Side-chain swaps in a minibinder for a Bacteroides pyogenes efflux protein

The target was an outer membrane efflux protein from Bacteroides pyogenes: MKAAKAQALDIDLQKENATLQAEAELMRLYREAETLYRSMQEYQNTFESGRNLNLLKQAVTGGQINMIEYFVEVSVIYQSRQNLLQLENQYQKAMARIYKGRL

The starting minibinder was: PDEEEVIRYLDRLKSNAESSGDPGSDEIIEVIKEIKKAMKSPDKKKKFKKIYKKLIKLLDKYIKNPSAFLALIALKQIVRWLIAAAS

A model of the two together, with the target as the first chain:
């Protein structure tokens, strides 16, 4: 009776520790996903706030910016879009881990 | 690419970093100062290549901070052109 009760208590403590570890891991994944999502939103806001190829072409054609500024800003848009795609991929991976952990 | 136009653009990027106070602004300002100093150096190509490597590290550091990342990309492109012009 005492040995079986002690074994049952040990099993319960192991389950509680495993649950706490799983919850901590899920919390880390949610924080990672939130950071990624905010970064993605900030990049999207930058593109919507007027850093687009059509406005840059109009500005250089109209003389508001010079050719150096135009080519640099085009490069900025292109490379920032590549970074956004990488962040989107990281976000999808984080969400997949979250769903796997909940199933 | 006219040196005066490059300096004006660098000054505009510096002014933006000074007014924003965003993460990475101090390092952006430092890099701009290094670029301007290198433009006056007899070893400019070697110094631009060193600055380029520093910019790659800073881009990785600020990949999740769009304000800093976009400014660092602009600086990287300018330095790439300055390396080519020094050839």
């Amino acid at each position: 009776m005492k040995a079986a009760k002690a074994q049952a208590l040990d099993i319960d403590l192991q389950k509680e520790n495993a649950t706490l570890q799983a919850e901590a891991e899920l919390m880390r994944l949610y924080r990672e996903a939130e950071t990624l999502y905010r970064s993605m939103q900030e990049y999207q806001n930058t593109f919507e706030s007027g850093r687009n190829l059509n406005l840059l072409k109009q500005a250089v054609t109209g003389g508001q910016i010079n050719m150096i500024e135009y080519f640099v800003e085009v490069s900025v848009i292109y490379q920032s879009r590549q970074n956004l795609l990488q962040l989107e991929n990281q976000y999808q991976k984080a969400m997949a881990r979250i769903y796997k952990g909940r199933l | 690419p006219d040196e005066e136009e490059v300096i004006r653009y660098l000054d505009r990027l510096k002014s933006n970093a000074e007014s924003s106070g965003d993460p990475g602004s101090d390092e952006i300002i430092e890099v701009i100062k290094e670029i301007k100093k290198a433009m006056k150096s007899p070893d400019k190509k070697k110094k631009f290549k060193k600055i380029y490597k520093k910019l790659i590290k800073l881009l990785d550091k600020y990949i999740k901070n769009p304000s800093a990342f976009l400014a660092l990309i602009a600086l990287k492109q300018i330095v790439r052109w300055l390396i080519a012009a020094a050839s």

All structures and binding effects here are computed predictions, not measurements, and may be mistaken.

The first candidate swapped E to Q at position 5, in the binder's first helix, and W to I at position 81, in its fourth. E5 had rested against target I68, and W81 against target I68, F71 and V72. The pair was predicted to boost binding and became the parent sequence. Q5 now met target N66, while I81 kept only F71. Removing a negative charge or trimming a bulky ring may have helped, but their effects could not be separated.

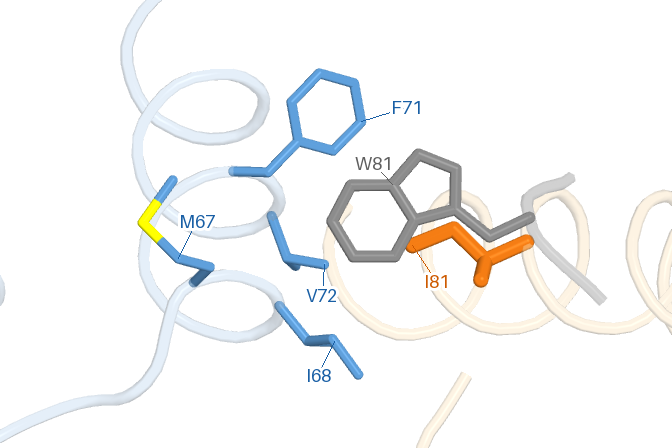
W to I at position 81 near target I68, F71 and V72, with the old side chain gray, the new one orange and target residues blue. In every panel, a dashed line is a polar contact in that particular model; the text goes by what most predictions agree on, which may be fewer bonds.

Next came F to Y at position 69, in the fourth helix, where the ring lay against target Y43 and N83. This candidate was inferior to the parent sequence by the score. Y69 kept both partners and binder V6 reached target I68, but binder L70 lost target Y43. The added hydroxyl may have nudged the neighboring packing out of place.

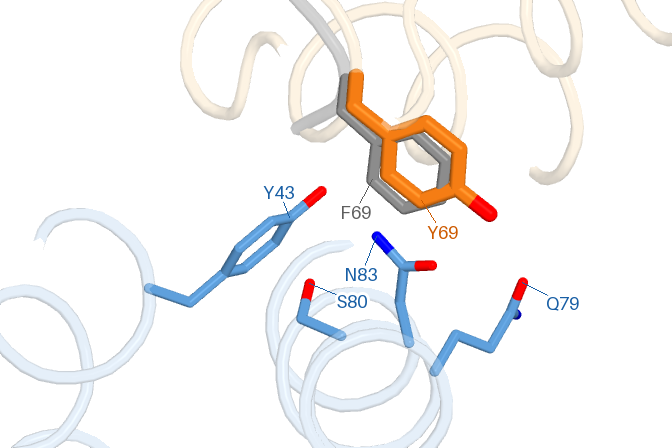
F to Y at position 69, with target Y43, Q79, S80 and N83.

Another candidate combined P to R at position 1 with Q to L at position 5. The terminal P1 only grazed target I68, and Q5 touched target N66. Predicted binding diminished sharply. No reliable bound arrangement emerged, leaving unclear which swap was responsible.

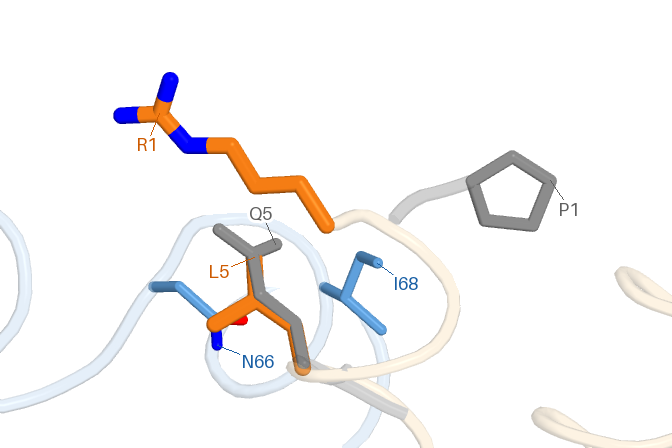
Q to L at position 5 and P to R at position 1, overlaid on the parent's pose near target N66 and I68.

The swap of D to S at position 2 altered a binder loop residue that merely brushed target I68. By the score, it was far inferior. The model could not place this binder with confidence, and so faint an original contact does not explain why.

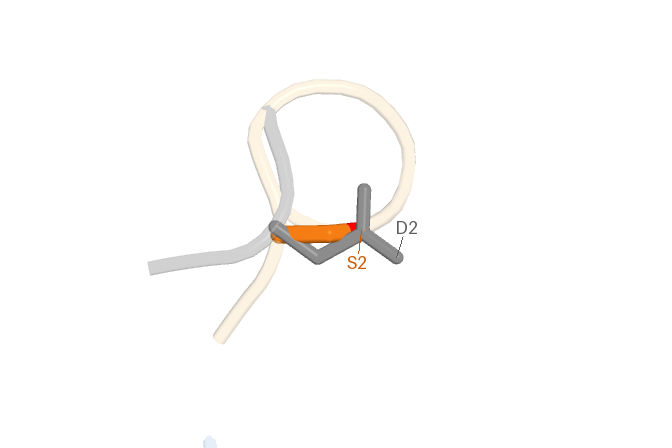
D to S at position 2, overlaid on the parent's pose, with no target residue close enough to show.

Y to F at position 9 was then paired with L to D at position 70. In the first helix, Y9 lay against target E69, V72 and E73 and hydrogen-bonded to E73, while L70 nestled among target Y43, R51, V76 and S80. The combination was predicted to diminish binding greatly, and its docking was uncertain. Either swap could have hurt: F lacks the hydrogen-bonding hydroxyl, and D puts a charge where a hydrophobic side chain had fitted.

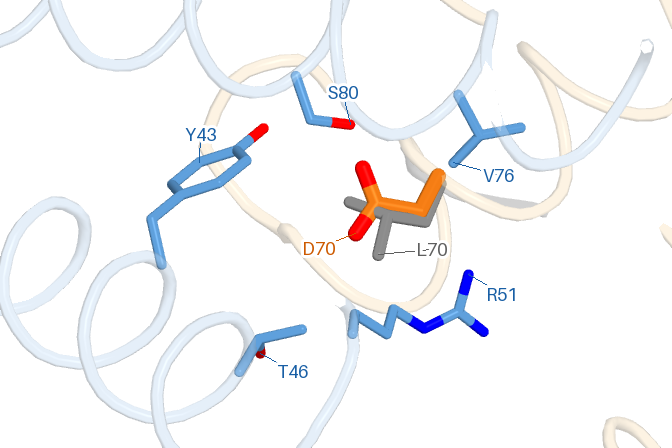
L to D at position 70, overlaid on the parent's pose among target Y43, T46, R51, V76 and S80.

Q to L at position 5 was also tried alone, replacing the amide beside target N66. It proved far inferior by the score, with no dependable pose. This swap was therefore sufficient for a large predicted loss without R1, perhaps because a polar side chain better suits the neighborhood of target N66.

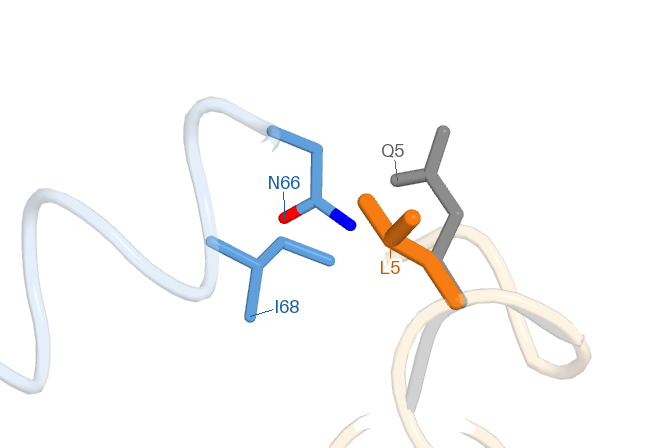
Q to L at position 5, overlaid on the parent's pose beside target N66 and I68.

In the fourth helix, a candidate joined Q to R at position 77 with I to K at position 81. Q77 touched target V72 and S75 and hydrogen-bonded to target Q79, while I81 leaned on target F71. Together the swaps were predicted to diminish binding steeply, and no convincing complex formed in the model. Long, positively charged side chains may sit poorly beside target F71 and V72, though neither swap was isolated.

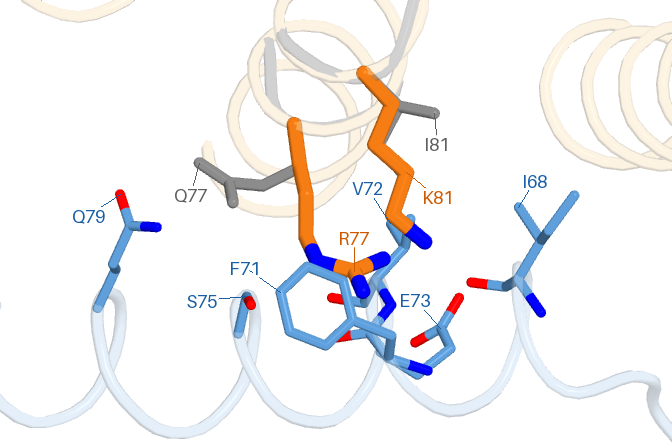
Q to R at position 77 and I to K at position 81, overlaid on the parent's pose near target F71, V72, S75 and Q79.

On the same helix, A to L at position 74 enlarged a residue that only skimmed target V72 and V76. The score placed this candidate far below the parent sequence. Its binding geometry was unresolved, but a plausible reading is that the small alanine let the helices approach closely and leucine did not fit.

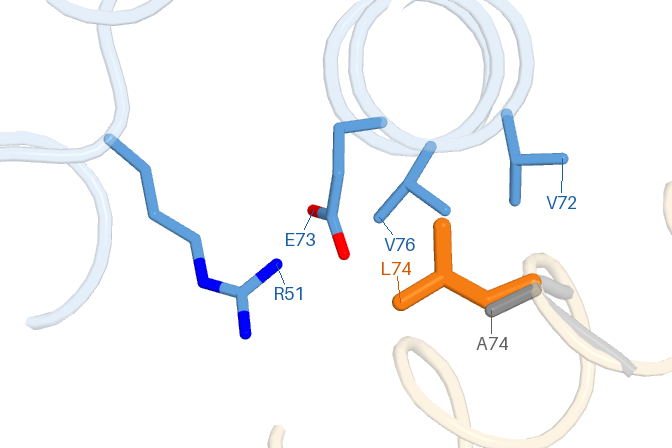
A to L at position 74, overlaid on the parent's pose near target R51, V72, E73 and V76.

P to G at position 66 came with F to L at position 69. P66, early in the fourth helix, sat against target E42 and Y43, and F69 against target Y43 and N83. The result was inferior by the score and had no trustworthy pose. Glycine adds flexibility and leucine removes a flat ring, so either might have loosened the packing around target Y43.

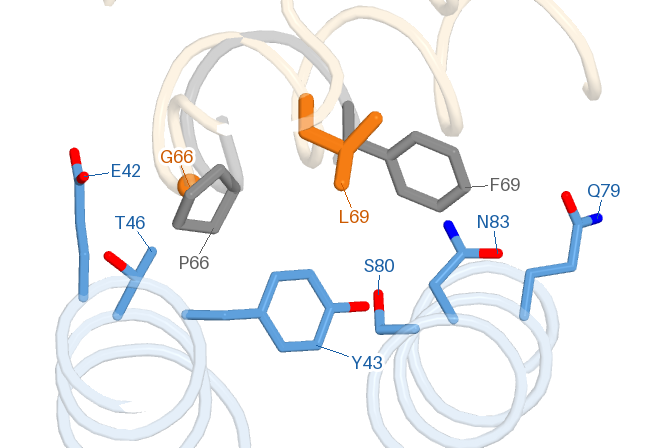
P to G at position 66 and F to L at position 69, with target E42, Y43 and N83.

In a binder loop, I to A at position 63 shortened a residue that pressed on target N83 and hydrogen-bonded through its backbone to target Y43 and N83. This swap was predicted to boost binding greatly, and it entered the parent sequence. A63 gave up the packing but kept both backbone bonds, and binder F69 gained target S80. The backbone seemed to be what mattered here, with a smaller side chain perhaps letting the neighboring helix settle closer.

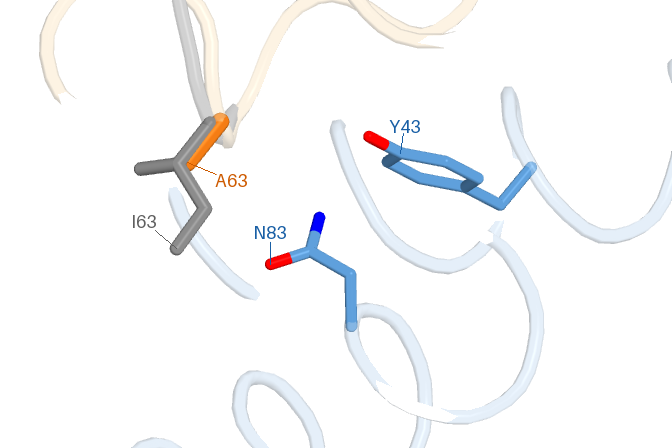
I to A at position 63, with target Y43 and N83.

Back in the first helix, R to Y at position 12 replaced the binder's salt-bridge partner for target E69. A large drop in binding was predicted, and the binder's placement became uncertain. Tyrosine has no positive charge to offer the glutamate, which probably accounted for the drop.

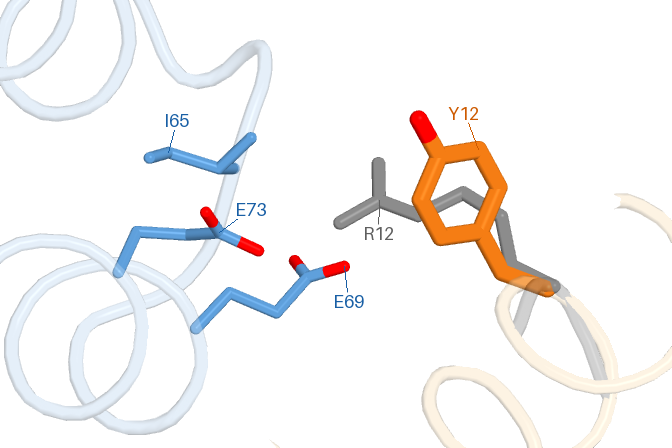
R to Y at position 12, overlaid on the parent's pose near target I65, E69 and E73.

F to L at position 69 was next combined with I to L at position 73. F69 now touched target Y43, S80 and N83, and I73, a helical turn along, touched target V76 and Q79. This candidate was far inferior by the score. Target S80 passed from binder position 69 to L73, binder L70 traded target R51 and S80 for T46, and binder A63 lost its backbone bond to target N83. New contacts from binder V6 and Y9 apparently did not make up for this rearrangement.

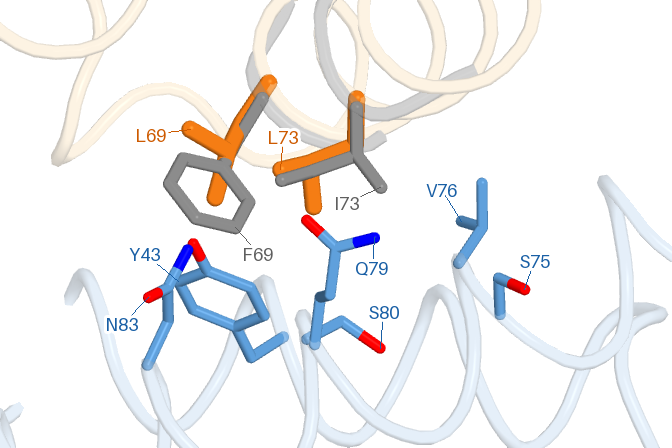
I to L at position 73 and F to L at position 69, with target Y43, V76, Q79, S80 and N83.

On its own, F to L at position 69 removed the ring lying against target Y43, S80 and N83. It was predicted to diminish binding severely. L69 lost target S80, and binder L70 again traded target R51 and S80 for T46, so neither shift required L73. Given the earlier tyrosine result, the site appeared to prefer phenylalanine's particular shape.

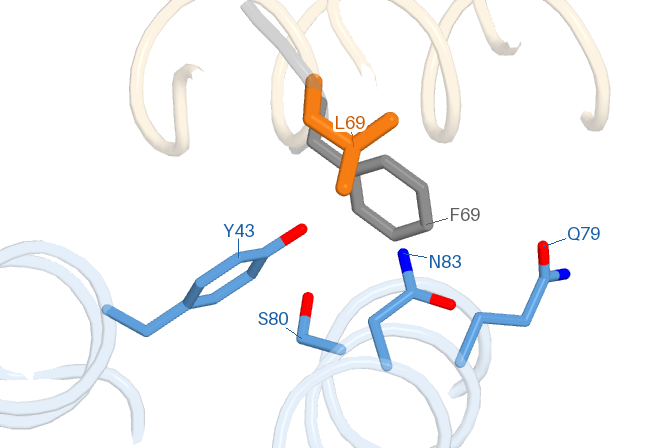
F to L at position 69, with target Y43, Q79, S80 and N83.

L to M at position 70 changed the neighboring residue, which contacted target R51, V76 and S80. The candidate was superior by the score and became the parent sequence. M70 retained those partners and added target Y43, T46 and F47. Its longer, unbranched side chain probably reached into an aromatic-lined recess that leucine had filled less well.

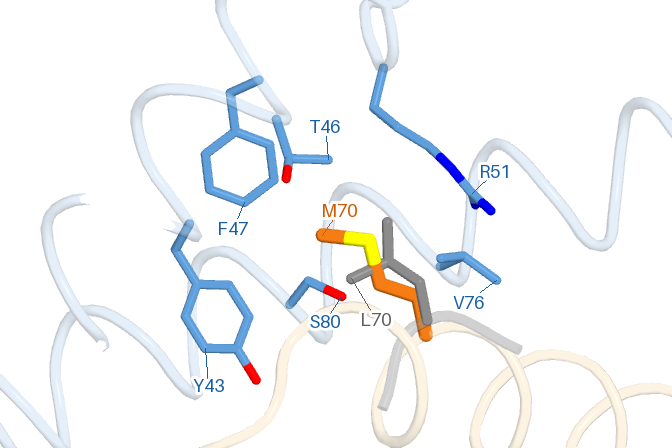
L to M at position 70, among target Y43, T46, F47, R51, V76 and S80.

A further candidate carried F to Y at position 69 and Q to K at position 77. F69 lay on target Y43, S80 and N83, while Q77 touched target V72 and S75 and hydrogen-bonded to S75 and Q79. Predicted binding diminished heavily, with no credible pose. Tyrosine had already scored poorly in an earlier parent, and lysine cannot accept hydrogen bonds as glutamine can, so both may have contributed.

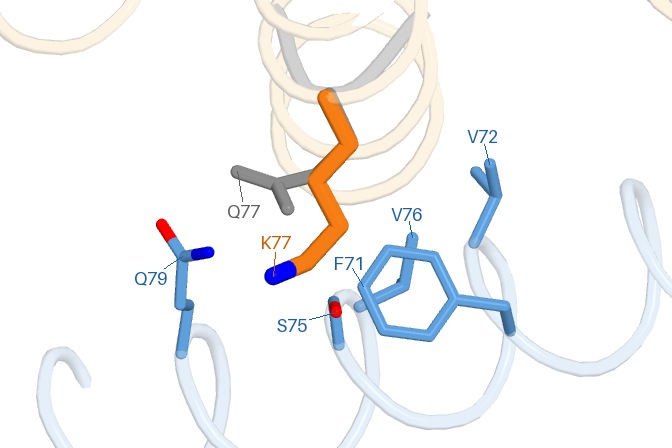
Q to K at position 77, overlaid on the parent's pose near target V72, S75 and Q79.

I to Q at position 73 made the binder residue facing target V76 and Q79 polar. Predicted binding was essentially unchanged, and the parent sequence stayed. Q73 kept both contacts, although binder K76 and Q77 lost their hydrogen bonds to target Q79. Those bonds may have been dispensable, or their loss offset in some way.

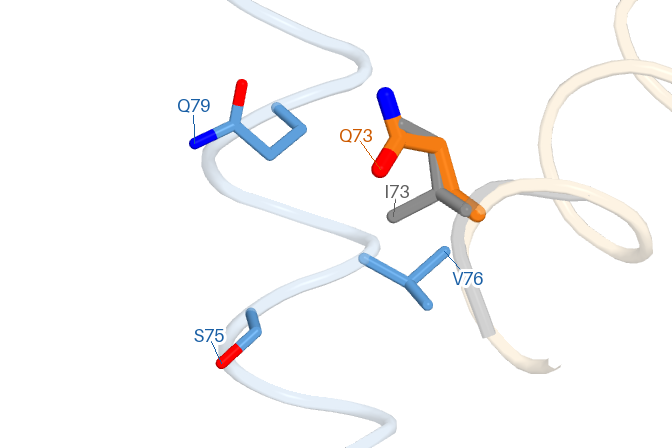
I to Q at position 73, with target S75, V76 and Q79.

D to N at position 11 removed a charge from a first-helix residue with no stable target contact. By the score it was about level with the parent sequence, which was retained. N11 likewise stayed clear of the target, consistent with a position outside the interface.

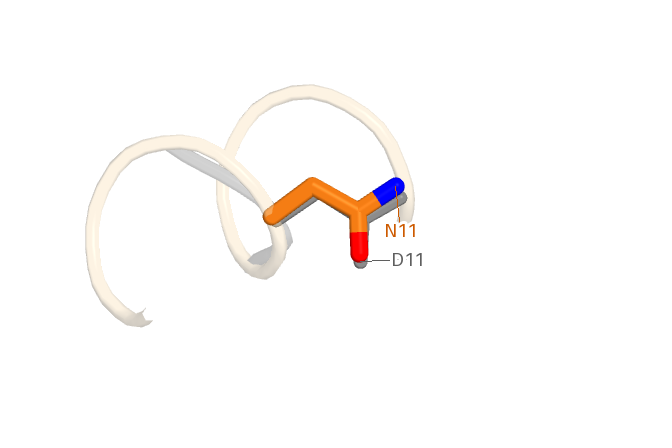
D to N at position 11, with no target residue close enough to show.

The best design overall carried E to Q at position 5, I to A at position 63, L to M at position 70 and W to I at position 81. It was far superior to the start by the score, with a confidently predicted interface.

Its sequence was: PDEEQVIRYLDRLKSNAESSGDPGSDEIIEVIKEIKKAMKSPDKKKKFKKIYKKLIKLLDKYAKNPSAFMALIALKQIVRILIAAAS

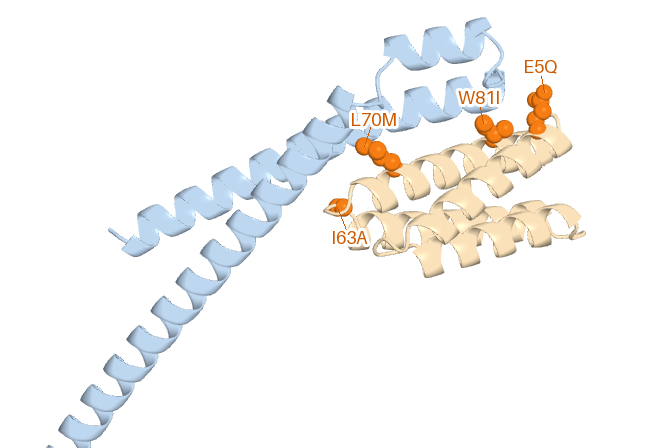
The final complex, with the target pale blue, the binder pale orange and side chains that differ from the start as orange spheres.

Around target Y43, the predictions favored phenylalanine at binder position 69, flexible hydrophobic methionine at 70 and small alanine at 63, whose backbone bonded to target Y43 and N83. Binder P66 also lay against target Y43, and the backbone of binder K64 bonded to target S39. Further along the binder's fourth helix, position 73 accepted isoleucine or glutamine, and 74 did better staying small. The best design kept an amide at 77 for target S75 and Q79 and a hydrophobic residue at 81 for target F71, though neither was tested alone. In the binder's first helix, the predictions favored a polar residue at 5 and a positive charge at 12 for target E69, with Y9 retained for its hydrogen bond to target E73.

The swaps the predictions argued against were leucine at binder positions 5, 69 or 74, tyrosine at 12 or 69 and, for unexplained reasons, serine at 2. New charges at 70, 77 or 81 and glycine at 66 also looked best avoided, although that evidence came only from paired swaps.